The starting design was a helical minibinder of 91 residues, modelled with its first and fourth helices against the nucleoid-associated protein Atu0095. None of these binders was made or tested; all structures and binding effects were computed.

Target sequence: MRDIMGMMGKVKEMQSKMEKVQQEIAALEIEGRAGGGLVTVILNGKGEMRGLKIDPSLFKEDEVEILEDLIVAAHKDAKEKGEAQAQEKMADLTAGLPLPPGMKLPF

Starting design: SIAERIERAERLIERLVEVIPVDPPDKRLLRELVEELRDPGATYREKAELLQRLIAALEEVAAQLPEARVDAEVLIERLARLLDIVERLAA

Co-folded model of the target and the binder:
Amino acid sequence: MRDIMGMMGKVKEMQSKMEKVQQEIAALEIEGRAGGGLVTVILNGKGEMRGLKIDPSLFKEDEVEILEDLIVAAHKDAKEKGEAQAQEKMADLTAGLPLPPGMKLPF
Amino acid sequence: SIAERIERAERLIERLVEVIPVDPPDKRLLRELVEELRDPGATYREKAELLQRLIAALEEVAAQLPEARVDAEVLIERLARLLDIVERLAA
């Protein structure tokens, strides 16, 4: 009985820590850049786009495809940075997680 | 026409080369290759060779220069699409 209740307490602690990590990841603000900074994409840690900044020098009628390419590149830059930061937060938090022997993380 | 589509693709590549954040010697190499690519006298076979050289140069940029990697990858993608078209015309 006591071992079962102790394990349930550890599962609840793990769930609480995972919820906290997910909230911290969602609160991240990641900036991706392309064209030496002519385009900037801002994502949160869940990969949701929160902003887009475009240098006005890219507003040329017959160069829309350049702008499109740089947006794609800036988004890729932001996505890779965000994945790296999210992975770092998960690794830091799970390193201190009190798991019973044989229990695996649910992610 | 296909010639007009190739010329437009080449012009877009030229513009992307101008915005890629590389040092002047690398920028000059890329510009020279694009200038040769856009030579009206270049055959489709010659264009294919130049495109392969551009892709190789940009793969090196992507491998060595983190701040230019995503720009180089976008440019490689456009070069690869143009190379496919040009190789079909050279066959």

On binder helix 1, Leu12 and Leu16 covered target Ile66, flanked by salt bridges from Arg8 to target Glu65 and from Arg15 to target Glu63. On helix 4, Asp71 hydrogen-bonded to the backbone of target Gly35, Val70 and Val74 rested on a target helix, and Arg78 paired with target Asp69.

Each candidate was built on the template, meaning the best design so far. Residues belong to the binder unless marked as the target's.

## Candidate 1

Once glycine stood in place of Asp71 and proline in place of Arg78, the predicted interaction was severely undermined. No reliable pose emerged. Glycine has no side chain to reach target Gly35, while proline cannot pair with target Asp69 and may have distorted helix 4.

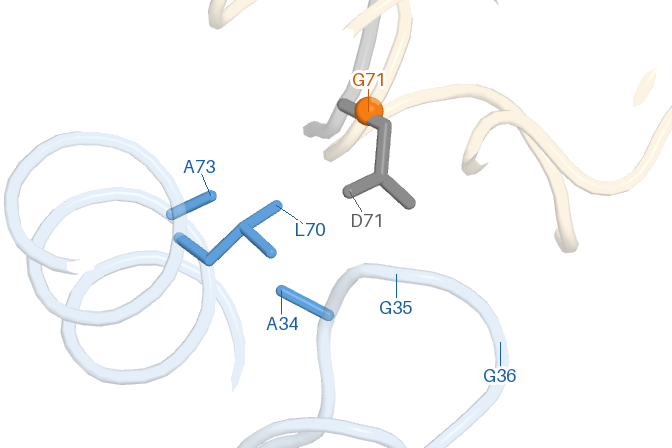
Glycine (orange) in place of Asp71 (gray), laid onto the template's pose near target Ala34, Gly35 and Gly36 (blue). Dashes in these pictures mark polar contacts in a single prediction; some don't hold up in repeat predictions, and the text doesn't count them.

## Candidate 2

Following the introduction of isoleucine in place of Leu12, glutamate in place of Arg15 and alanine in place of Val74, predicted binding was greatly reduced. The binder could not be placed with confidence. Glutamate would probably repel target Glu63, the arginine's former partner, and the other replacements may have loosened nonpolar packing.

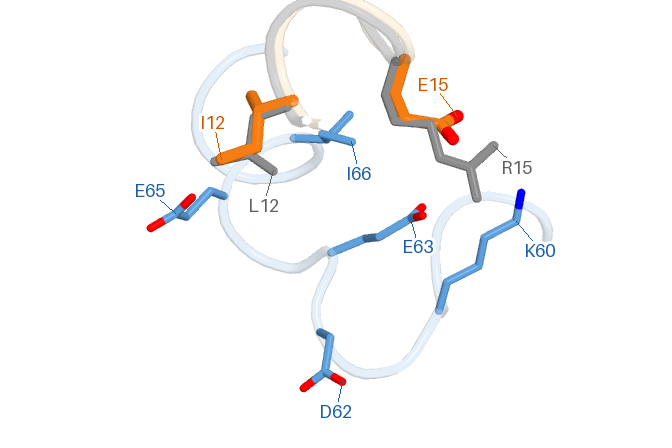
Glutamate in place of Arg15 and isoleucine in place of Leu12, with target Glu63, Glu65 and Ile66.

## Candidate 3

The variant with valine in place of Ile2, serine in place of Val70 and alanine in place of Leu79 was predicted to be beneficial, and became the template. Val70 had leaned on target Ala73, Lys76 and Asp77. Serine stayed against target Ala73 and hydrogen-bonded to the backbone there and at target Asp77. Arg69 also lost its closeness to the like-charged target Lys76. Positions 2 and 79 made no lasting contact, so serine was the likeliest contributor, though it was not tried alone.

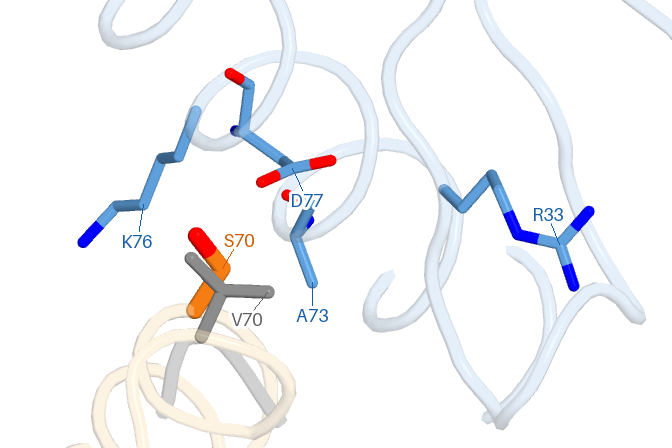
Serine in place of Val70, with target Ala73, Lys76 and Asp77.

## Candidate 4

This variant carried phenylalanine in place of Leu12, threonine in place of Arg15 and glutamate in place of Asp71; the computed verdict was strongly destabilizing for binding. Its pose was uncertain. Threonine could not keep the salt bridge to target Glu63, and glutamate, one carbon longer than aspartate, may have fitted poorly beside target Gly35.

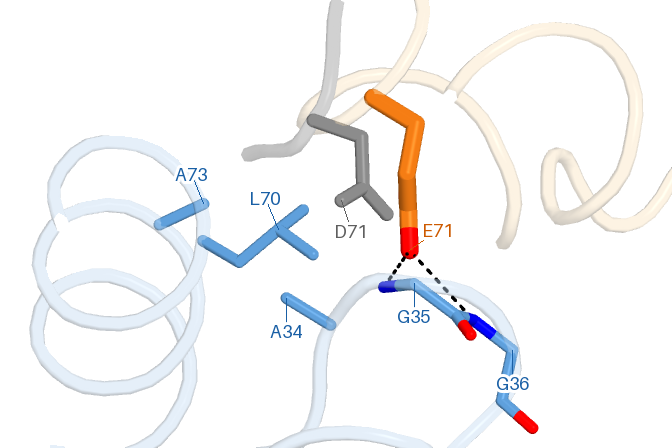
Glutamate in place of Asp71, with target Ala34, Gly35 and Gly36.

## Candidate 5

When the template received methionine in place of Leu12, phenylalanine in place of Leu16 and proline in place of Asp71, predicted binding declined steeply. No convincing complex was found. Both leucines had touched target Ile66, so their replacements may have spoiled that fit, while proline lacked the carboxylate suited to the target's loop backbone.

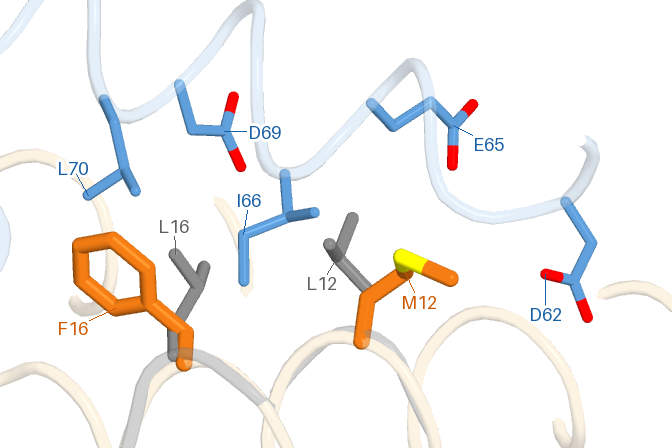
Methionine in place of Leu12 and phenylalanine in place of Leu16, laid onto the template's pose near target Glu65, Ile66 and Asp69.

## Candidate 6

Once glutamate stood in place of Arg81, the modelled interaction was strengthened, and the replacement was carried forward. Neither side chain touched the target consistently, although Val74 gained contact with target Lys76. Direct contacts did not explain the gain; the charge reversal may have subtly resettled helix 4.

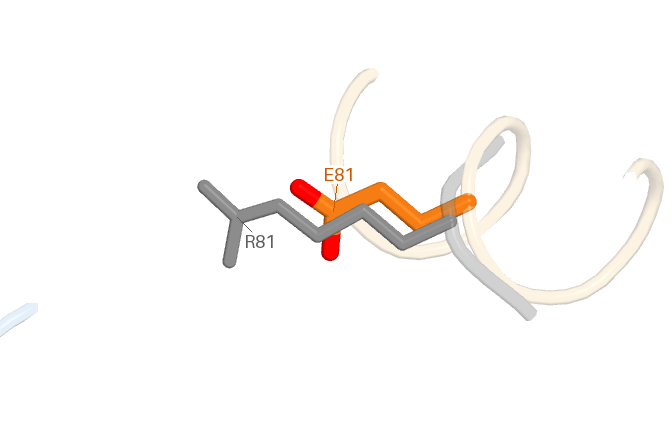
Glutamate in place of Arg81, with no target residue near enough to draw.

## Candidate 7

Following the introduction of phenylalanine in place of Leu16, leucine in place of Val19 and tyrosine in place of Arg78, predicted binding was sharply reduced. Position 16 traded target Ile66 and Asp69 for target Leu70, and Leu19 only grazed the patch around target Leu38 where valine had nestled. Tyrosine met target Asp69 with a hydrogen bond instead of a salt bridge. Val74 also lost target Ala73 and Lys76, suggesting that the bulkier residues disturbed the overall fit.

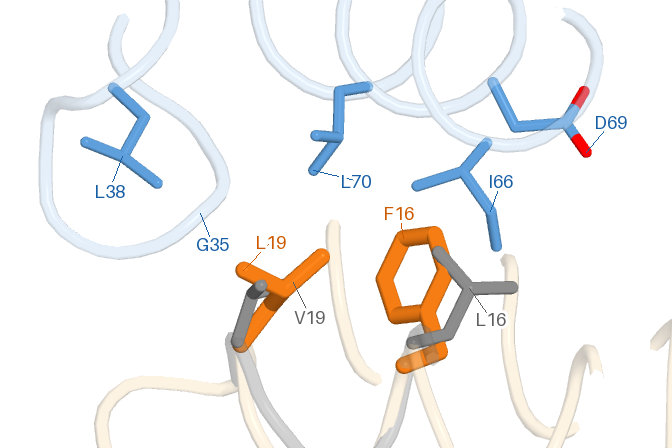
Leucine in place of Val19 and phenylalanine in place of Leu16, with target Leu38, Ile66 and Leu70.

## Candidate 8

The variant with tyrosine in place of Leu16 and lysine in place of Val74 was computed to be beneficial, and became the template. Tyrosine kept the contacts with target Ile66 and Asp69 and added target Leu70. Lysine gave up target Ala73 and Lys76 but formed a salt bridge with target Asp69. Elsewhere, Glu73 paired with target Lys76, while Val19 lost target Ile66 and Leu70. Broader ring packing, added charge pairing or both could have helped.

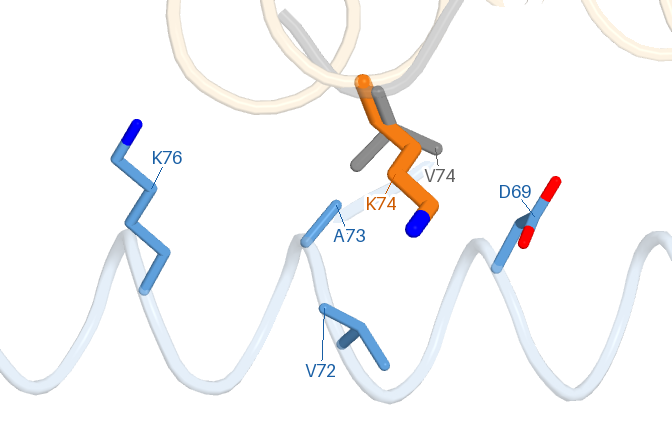
Lysine in place of Val74, with target Asp69, Ala73 and Lys76.

## Candidate 9

This variant carried tyrosine in place of Leu12, histidine in place of Arg15 and methionine in place of Asp71; the predicted effect on binding was heavily destabilizing. No dependable pose resulted. Histidine, shorter and mostly uncharged, was probably a poor partner for target Glu63, and methionine was unlikely to keep the hydrogen bond to target Gly35.

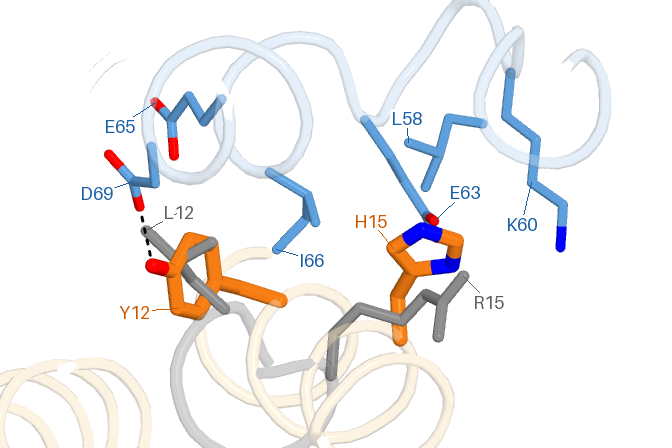
Histidine in place of Arg15 and tyrosine in place of Leu12, with target Glu63, Glu65 and Ile66.

## Candidate 10

When the template received asparagine in place of Arg15 and tyrosine in place of Arg78, predicted binding declined drastically, leaving the pose unresolved. The arginines had paired with target Glu63 and Asp69. Neutral replacements presumably cost each helix an anchor on this acidic surface.

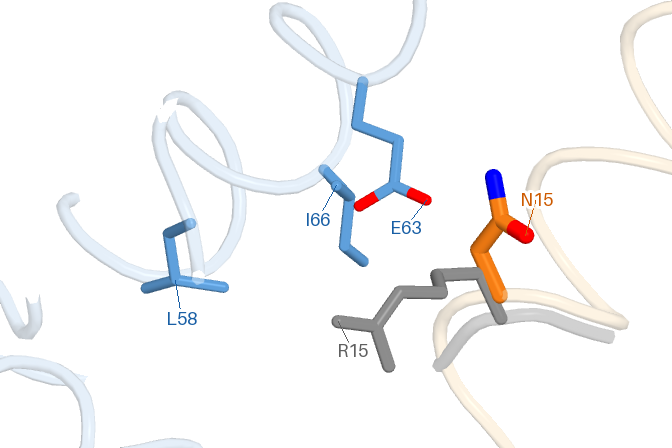
Asparagine in place of Arg15, with target Leu58, Glu63 and Ile66.

## Candidate 11

Once histidine stood in place of Arg8 and asparagine in place of Arg69, the computed interaction was badly undermined. Position 8 exchanged its salt bridge with target Glu65 for a hydrogen bond, whereas position 69 merely brushed target Glu80 before and after. The lost bridge seemed the likelier cause, and renewed contact between Val19 and target Leu70 did not compensate.

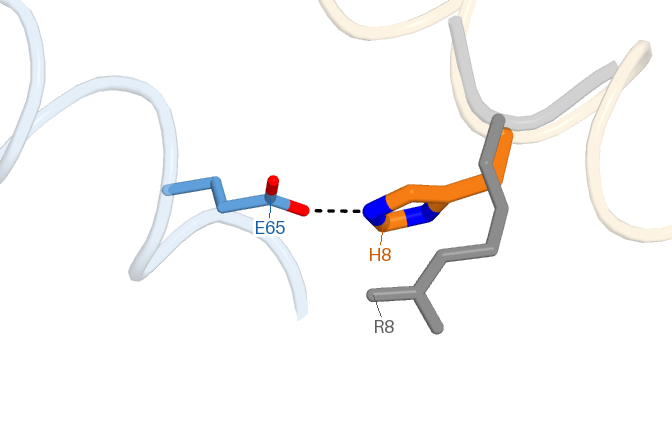
Histidine in place of Arg8, with target Glu65.

## Candidate 12

Following the introduction of leucine in place of Asp71 and threonine in place of Lys74, predicted binding was much reduced, with no trustworthy pose. Leucine's side chain could not hydrogen-bond to target Gly35, nor could threonine form a salt bridge with target Asp69. Either loss might have been responsible.

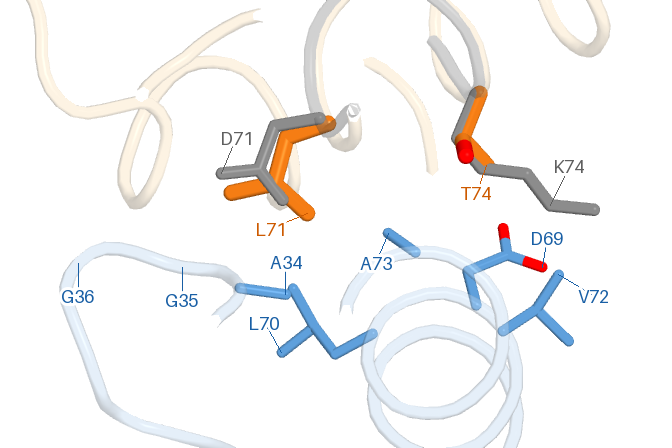
Leucine in place of Asp71 and threonine in place of Lys74, laid onto the template's pose near target Gly35 and Asp69.

## Candidate 13

The variant with only leucine in place of Asp71 was predicted to be highly detrimental. Again no clear pose emerged, so this replacement sufficed even with Lys74 intact. Aspartate had sat against target Ala34 while bonding to target Gly35. Leucine is similarly branched but nonpolar, suggesting that this stretch of backbone needed a polar partner.

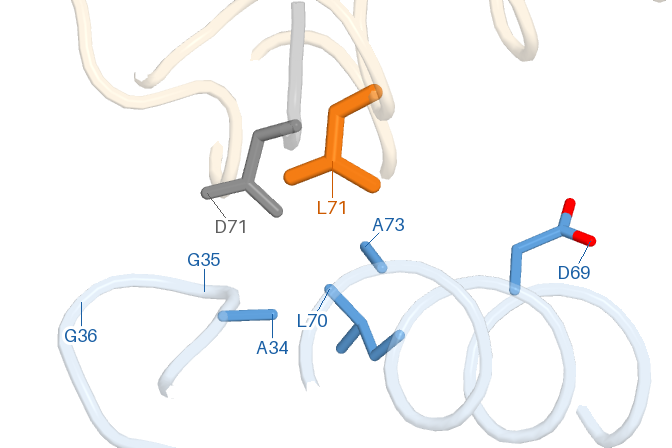
Leucine in place of Asp71, with target Ala34, Gly35 and Gly36.

## Candidate 14

This variant carried alanine in place of Ser70 and valine in place of Lys74; the computed verdict was roughly neutral for binding, and the template stayed. The hydrogen bond to target Asp77 and one salt bridge to target Asp69 disappeared. However, alanine added contact with target Lys76, valine with target Ala73, and Arg78 settled against target Asp69. Packing apparently offset the polar losses.

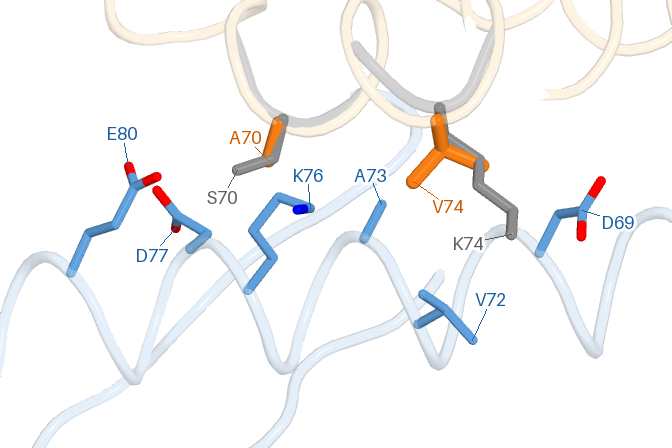
Alanine in place of Ser70 and valine in place of Lys74, with target Asp69, Ala73, Lys76 and Asp77.

## Candidate 15

When the template received methionine in place of Arg15 and isoleucine in place of Arg78, expected binding declined severely. The binder's placement was uncertain. These side chains can mimic arginine's nonpolar stem but not its charge, which again pointed to the salt bridges with target Glu63 and Asp69.

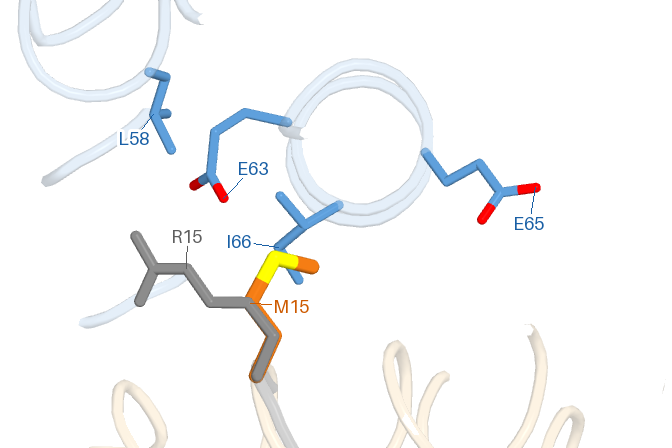
Methionine in place of Arg15, laid onto the template's pose near target Glu63 and Ile66.

## Candidate 16

Once tryptophan stood in place of Leu12, lysine in place of Ser70 and threonine in place of Asp71, the predicted interaction was greatly undermined. No credible pose was obtained. Tryptophan and lysine may have crowded the target helix, while threonine may have fallen short of target Gly35.

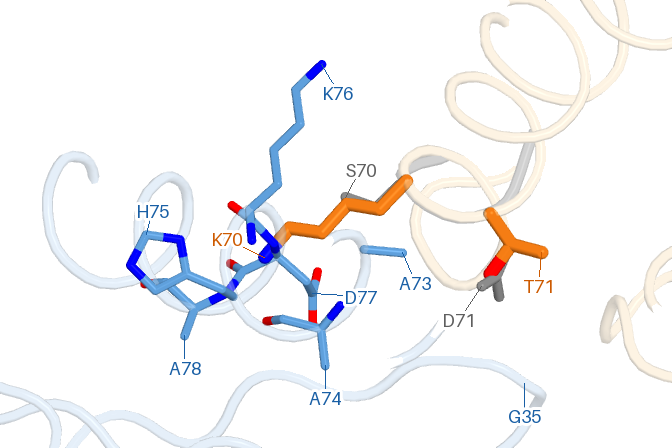
Lysine in place of Ser70 and threonine in place of Asp71, laid onto the template's pose near target Gly35, Ala73 and Asp77.

## The resulting design

Candidate 8 was the best overall, with predicted binding far better than the start's and a confidently modelled interface. It carried Val2, Tyr16, Ser70, Lys74, Ala79 and Glu81.

Final sequence: SVAERIERAERLIERYVEVIPVDPPDKRLLRELVEELRDPGATYREKAELLQRLIAALEEVAAQLPEARSDAEKLIERAAELLDIVERLAA

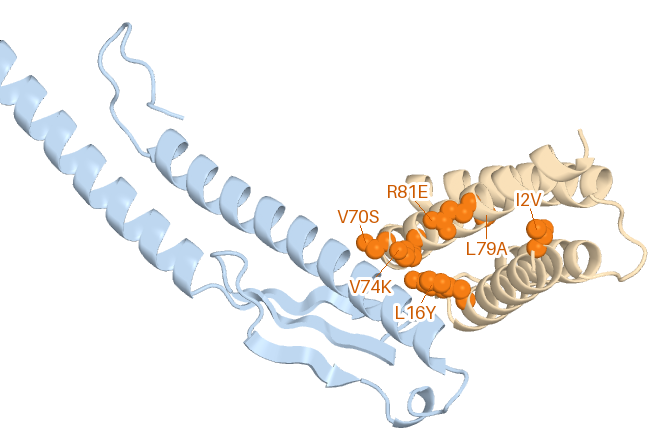
The whole final complex, with the target pale blue, the binder pale orange and side chains that differ from the start as orange spheres.

The predictions favored a nonpolar center bordered by positive charge. Leu12, Tyr16 and Val19 together covered target Ile66, Leu70 and Leu38, while Arg8, Arg15 and Arg78 paired with target Glu65, Glu63 and Asp69, respectively. Aspartate was preferred at position 71, facing the backbone of target Gly35: every candidate without it fared far worse, including one with no other change.

Positions 70 and 74 allowed some choice, with a small residue at 70 in both favored pairings: serine with lysine, or alanine with valine. Glutamate was preferred to arginine at 81, outside the direct contacts. The predictions argued against removing the three bridging arginines, putting proline in helix 4, or enlarging positions 12 and 19, although those warnings rested on combined replacements.